The binder covered a largely helical face of translin from Octopus bimaculoides, where a patch rich in leucines runs beside a short loop and is edged by glutamates. The starting design, a 77-residue minibinder, met this surface with its first two helices.

Target sequence: MAHESDLTLMFASFQKYLDSEREIREKIREAVNDLEDTAREVLTLLQSIHQVENHERVPEICEKAKGYFSKIKEQYANIASKVPDNQFYRFHDHWRFVTQRLSFLAAFLFYLQYHGLICYEDTAEMLGLRVDRKHGFHLDLEDFLMGLLQLATELVSDKSC

Starting binder: MILKKIIRYMVKELKKQGNSSDSTFEIIIRLFPKNGGSDEDLVEVVPILEEALEEFEDDDDDDDDDDEELEELEEER

Structure prediction before any mutation:
Amino acid sequence: MAHESDLTLMFASFQKYLDSEREIREKIREAVNDLEDTAREVLTLLQSIHQVENHERVPEICEKAKGYFSKIKEQYANIASKVPDNQFYRFHDHWRFVTQRLSFLAAFLFYLQYHGLICYEDTAEMLGLRVDRKHGFHLDLEDFLMGLLQLATELVSDKSC
Amino acid sequence: MILKKIIRYMVKELKKQGNSSDSTFEIIIRLFPKNGGSDEDLVEVVPILEEALEEFEDDDDDDDDDDEELEELEEER
């Protein structure tokens, strides 16, 4: 028959687990917030290219935007350091949307410089992410594809003026 | 035109990653509404997607699609 002390130890163990979970989520959220702030800065910078007065400044704006990606790589490495081993998909929703946005921004930057569509592997390289989903923190393929769809929307909406 | 290019490119990347034509179709149809697409947009997307899947699967030159060749040339240079 279980003693009250045995139930107390079981509840204490559950509470320790819950506290550890909360700490992991909080650290991930903080790291993702930093990445989101950087992504917002890049988005604002690249979207200024749609203004007529900036047409001759496209190379300058692209070079400035490229400068953010070393910081983005560091921010992804920081997020990856917070995610427990083999638990990428468990926490993926925390960075799903910012990764879709950054995939779009990488594709938009590439399109502005080369008039072509960036590939999955080059996008991952720009973000400092692996493409091998089985071996840790990586660029989710569907997040990359969502980035391409966002590029389509960006290019169509600008031309509708 | 740009939407057609992007859909064709998405098909190419999904096939390169090992997805079947059925899986590729399902993925793109599932993703498109998440980007804010409407049912009316899907009416436009489905024919483009089906055409791309046929073209990519056979890897043959389809004379019915020759009118699209200018778009490809412009992309490359």

Every structure and every effect on binding described here came from computation, not experiment. Each mutant was built on the incumbent, the best design up to that point, and compared with it. Residues numbered up to 77 are the binder's, and all higher numbers are the target's.

## Mutant 1: K16Y, Q17M, L31F

Binder Lys16 formed a salt bridge with target Glu121, Gln17 lay against Tyr120 and Leu141, and Leu31 rested on Glu142, Leu145 and Met146. The mutant was predicted to bind worse. The binder shifted, Tyr16 found no steady partner, Met17 kept only Leu141, and Phe31 only Met146. Poorer packing may explain the loss, though no single change could be blamed.

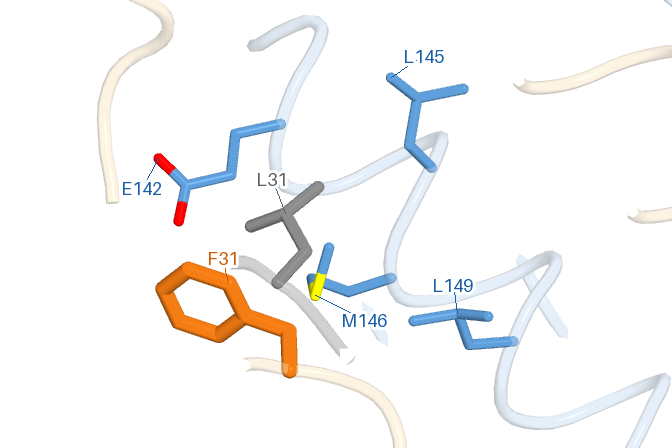
L31F beside target Glu142, Leu145, Met146 and Leu149, with the old side chain gray, the new one orange and the target's residues blue. Only one of the repeated predictions is pictured each time, with dashes for its possible hydrogen bonds; some don't hold up in repeat predictions, and the text doesn't count them.

## Mutant 2: N19Y

Asn19, in the loop after the binder's first helix, had no steady contact with the target. With tyrosine there, predicted affinity increased. The ring reached Leu141, probably covering hydrophobic surface that the short, polar asparagine could not. Met10 also gained Leu148, and Glu13 gained Phe144. This mutant became the incumbent.

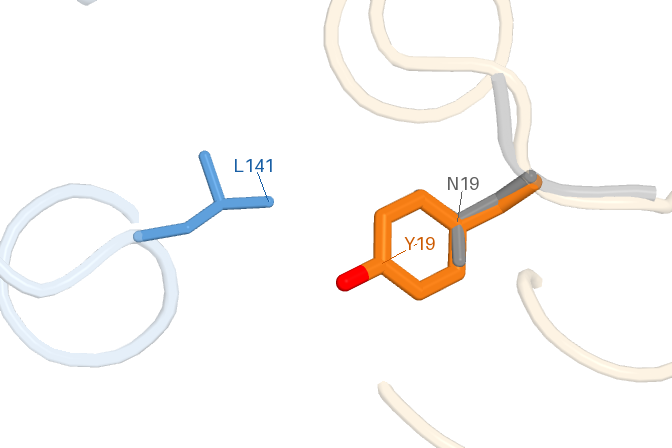
N19Y with target Leu141.

## Mutant 3: E13D, L31R

Glu13 lay against Cys119 and Phe144, near the like charge of Glu121, while Leu31 covered Glu142, Leu145 and Met146. Predicted affinity fell sharply, and the binder could not be placed reliably. Aspartate may have been too short, or arginine's charge ill suited to a partly hydrophobic site.

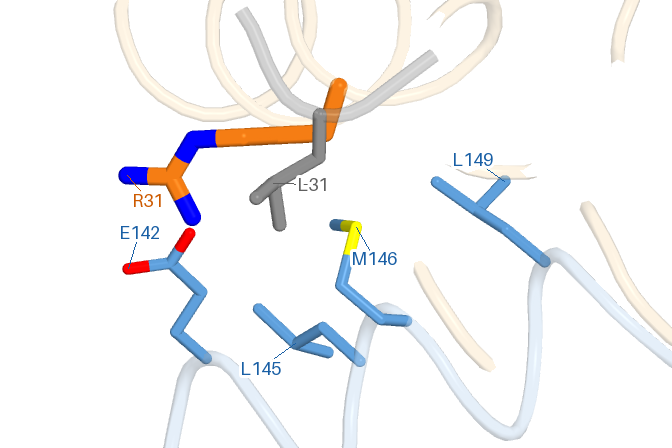
L31R with target Glu142, Leu145, Met146 and Leu149.

## Mutant 4: Y9H, F56Y, E72Q

Tyr9 hydrogen-bonded to the target loop's backbone at Leu117, Ile118 and Cys119, and also touched Leu148. Phe56 and Glu72, in the third and fourth helices, lay off the interface. This mutant was predicted to bind better and replaced the incumbent.

His9 retained the Ile118 hydrogen bond and contact with Leu117 and Leu148, while Tyr56 and Gln72 stayed clear of the target. Ile2 gained Tyr111, and Glu13 bonded to the Tyr120 backbone. The smaller ring may have let the helix settle better, but the three changes were never separated.

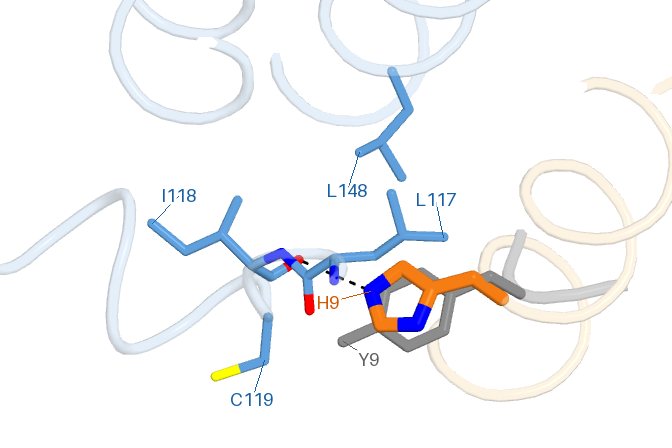
Y9H with target Leu117, Ile118, Cys119 and Leu148.

## Mutant 5: I6V

Ile6, in the first helix, nestled among Leu117, Leu148, Leu151 and Ala152. Valine left predicted affinity about the same, and the incumbent stayed. Val6 gave up Leu151 but held the rest, suggesting that a smaller branched hydrophobic residue sufficed.

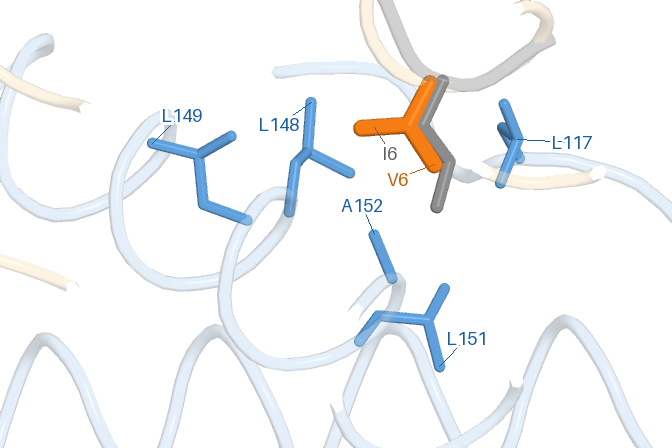
I6V with target Leu117, Leu148, Leu149, Leu151 and Ala152.

## Mutant 6: H9L, E13F, R77Y

His9 and Glu13 bonded to the backbone of Ile118 and Tyr120, respectively, and the terminal Arg77 had no steady partner. The mutant was predicted to bind much worse. It docked differently: Leu9 only grazed the target, Phe13 moved to Leu141 and Leu145, and Tyr77 occupied the loop from Leu117 to Cys119. Neither leucine nor phenylalanine has a hydrogen-bonding side chain, so the first helix may have lost its anchorage.

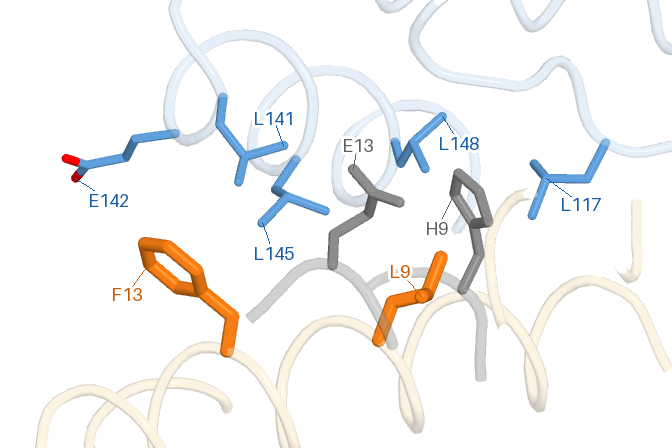
E13F and H9L with target Leu117, Leu141, Glu142, Leu145 and Leu148, the old binder laid onto the new pose.

## Mutant 7: I6E, M10Y

Ile6 sat in its hydrophobic pocket, and Met10, a turn along, spanned Leu145, Leu148 and Leu149. A large drop in predicted affinity followed, and no trustworthy binding mode emerged. Burying a carboxylate among leucines is costly, and a rigid tyrosine may have fitted less well than flexible methionine. Either could have been responsible.

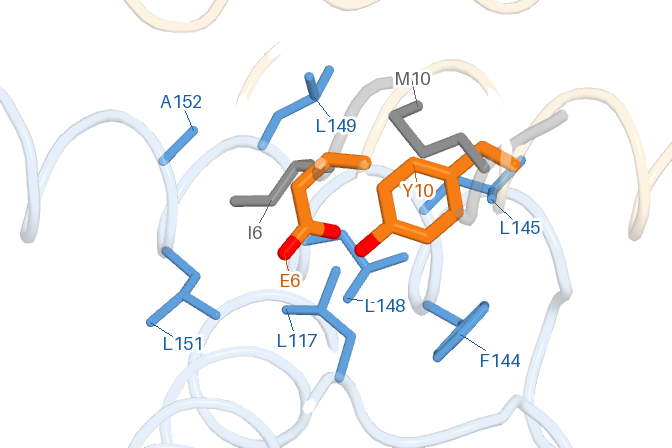
M10Y and I6E laid onto the earlier design's pose, with target Leu117, Phe144, Leu145, Leu148, Leu149, Leu151 and Ala152.

## Mutant 8: I6L, I27A

Ile6 reached from Leu117 to Ala152, whereas Ile27, in the second helix, merely brushed Glu142 and Leu145. Predicted affinity decreased. Leu6 touched only Leu148 and Leu149, Ala27 made no steady contact, and His9 and Met10 both lost Leu148. Leucine branches farther from the backbone than isoleucine or valine and may have seated the helix poorly, although I27A could also have contributed.

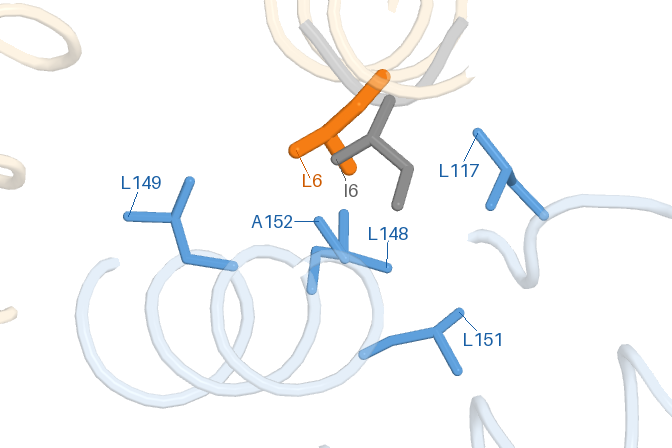
I6L with target Leu117, Leu148, Leu149, Leu151 and Ala152.

## Mutant 9: H9W, L31N

His9 bridged the target loop and Leu148, and Leu31 lay across Glu142, Leu145 and Met146. Together the changes gave far worse predicted binding. Trp9 kept the Ile118 hydrogen bond but lost Leu148, and Asn31 bonded to Glu142 but left Leu145. The new polar contact apparently did not make up for the lost hydrophobic ones.

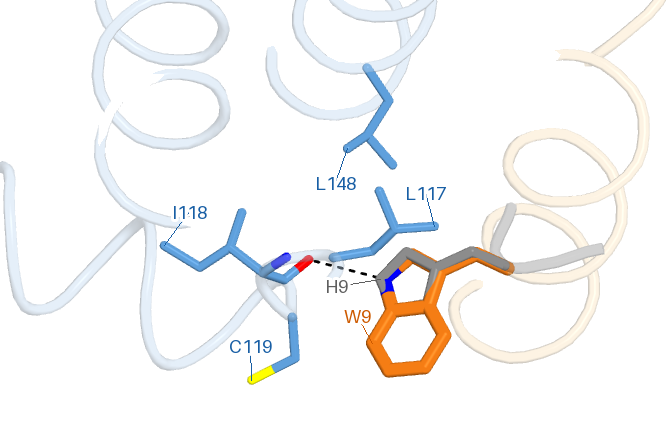
H9W with target Leu117, Ile118, Cys119 and Leu148.

## Mutant 10: I6V, P33R

Ile6 contacted Leu117, Leu148, Leu151 and Ala152, while Pro33, in the second helix, had no steady target contact. Predicted affinity increased, and both changes entered the incumbent.

Val6 again gave up Leu151, and Arg33 stayed off the target. Nearby, Asn35 gained Met146 but lost Gln150 and a backbone hydrogen bond, and Phe32 left Leu149. Since I6V alone had been neutral, the gain pointed to P33R, alone or in combination. The contacts did not explain it, though removing a proline may have steadied the helix.

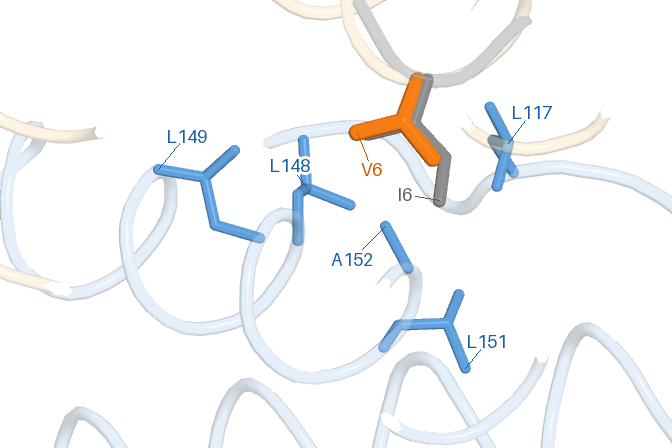
I6V with target Leu117, Leu148, Leu149, Leu151 and Ala152.

## Mutant 11: M10W

Met10 lay at the center of the patch, on Leu145, Leu148 and Leu149. Tryptophan there was predicted to bind far worse. It touched the same leucines and bonded to the Leu145 backbone, but His9 lost Leu148 and a hydrogen bond to Leu117, and Lys34 lost Met146. The bulky ring probably displaced its neighbors, which would also fit the earlier result with Tyr10.

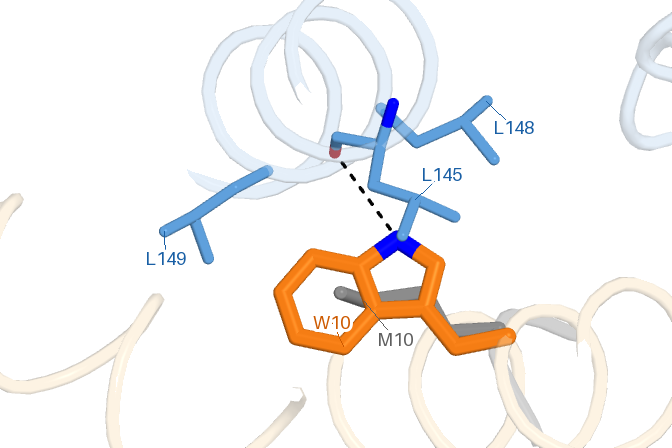
M10W with target Leu145, Leu148 and Leu149.

## Mutant 12: I2K, L31A

Ile2 touched Tyr111 and Leu155 at one end of the interface, and Leu31 covered Glu142, Leu145 and Met146. Predicted affinity went down. Lys2 left the target, with Met1 taking over its partners, Ala31 made only glancing contact, and Val6 lost Leu117 and Leu148. Both changes removed hydrophobic bulk, the likely cost.

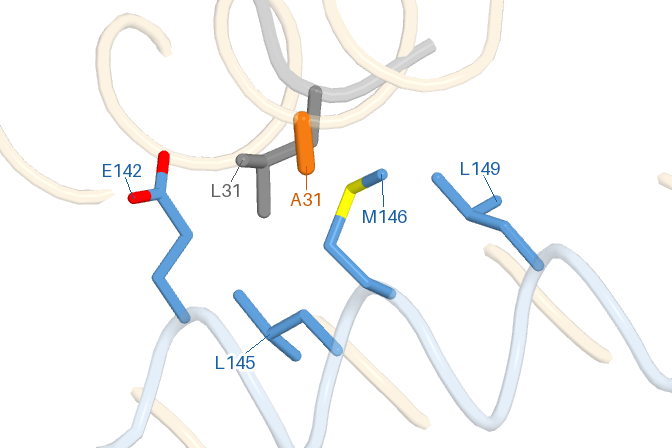
L31A with target Glu142, Leu145, Met146 and Leu149.

## Mutant 13: L14I

Leu14, in the first helix, leaned on Leu145. Its isomer made no real difference to predicted affinity and was not kept. Ile14 made the same contact, so either aliphatic shape seemed to serve.

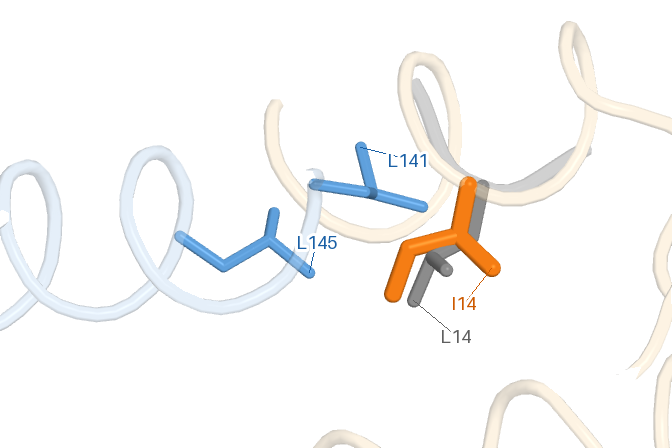
L14I with target Leu141 and Leu145.

## Mutant 14: Q17E

Gln17 lay against Tyr120 and Leu141. Predicted binding was essentially unchanged, and the incumbent stood. Glu17 preserved both contacts despite the nearby negative charge of Glu121, suggesting that its similar shape mattered more than its charge.

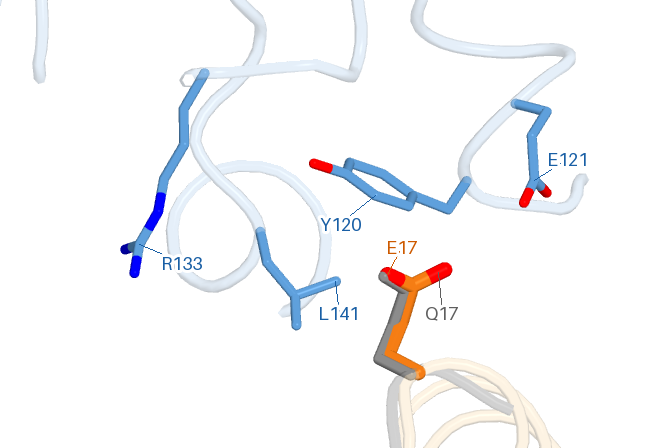
Q17E with target Tyr120, Glu121, Arg133 and Leu141.

## Mutant 15: K5Y, Q17K, L31M

Lys5 skimmed Leu117, Gln17 touched Tyr120 and Leu141, and Leu31 met Glu142, Leu145 and Met146. The combination was predicted to bind worse. Tyr5 settled on Leu117 and Met31 kept leucine's partners, but Lys17 lost Leu141 and His9 lost its Leu117 hydrogen bond. Those losses may have outweighed the added packing.

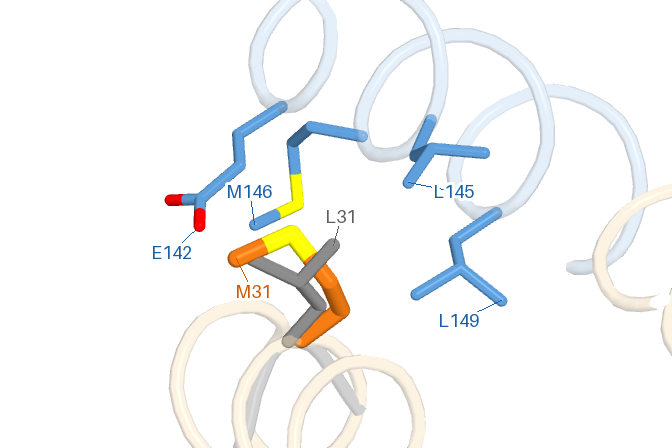
L31M with target Glu142, Leu145, Met146 and Leu149.

## Mutant 16: K5I, E13Q, L14F

Lys5 lightly touched Leu117, Glu13 contacted Cys119, Phe144 and the Tyr120 backbone, and Leu14 rested on Leu145. Predicted affinity decreased steeply. Ile5 remained marginal, Gln13 kept its contacts without the like charge, and Phe14 added Leu141, while Met10 lost Leu148. Crowding by phenylalanine was possible, but the contacts hardly accounted for so large a fall.

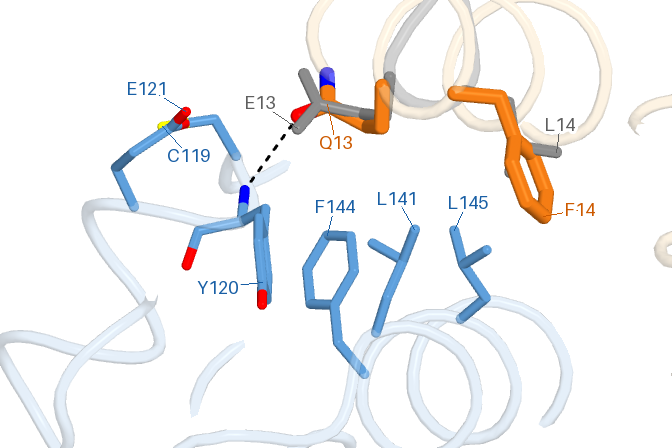
E13Q and L14F with target Cys119, Tyr120, Glu121, Leu141, Phe144 and Leu145.

## Mutant 17: K16F

Lys16 paired with Glu121. The mutant was predicted to bind about as well as the incumbent, which was retained. Phe16 only brushed the glutamate, so the salt bridge appeared dispensable, perhaps because water competes for such pairs at an interface's edge.

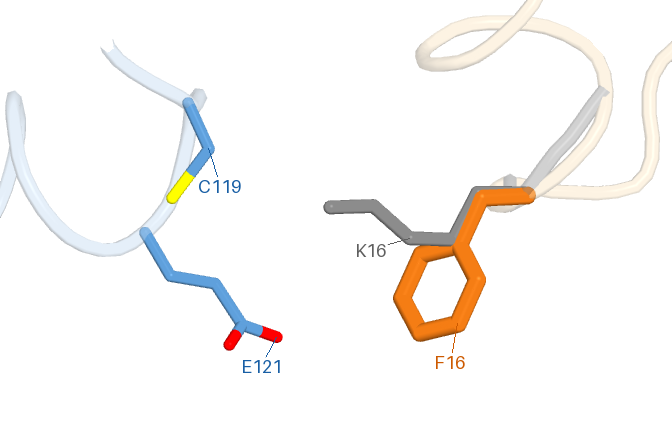
K16F with target Cys119 and Glu121.

## The resulting design

The best design overall was mutant 10, carrying I6V, Y9H, N19Y, P33R, F56Y and E72Q. It was predicted to bind far better than the starting design, with a confidently modelled interface.

Final binder: MILKKVIRHMVKELKKQGYSSDSTFEIIIRLFRKNGGSDEDLVEVVPILEEALEEYEDDDDDDDDDDEELEQLEEER

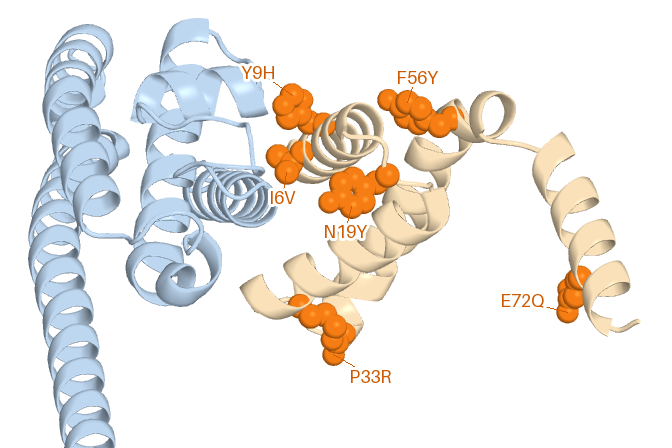
The final complex, with the target pale blue, the binder pale orange and side chains that differ from the start as orange spheres.

## What the target wanted

The predictions favored aliphatic side chains over the hydrophobic patch: isoleucine at binder position 2, valine or isoleucine at 6, methionine at 10, leucine or isoleucine at 14, and leucine at 31. Along the target loop, they favored hydrogen bonds to the backbone from His9 and Glu13. Tyrosine at 19, reaching Leu141, gave the only predicted gain from a lone change. Position 16 tolerated losing its charge and 17 tolerated a negative one, while position 33 seemed better with arginine than proline.

The clearest thing to avoid was a bulky aromatic at 10. Mutants with a charge at 2 or 6, or any replacement of Glu13 or Leu31, were also predicted to bind worse, although each carried other changes that could have shared the blame.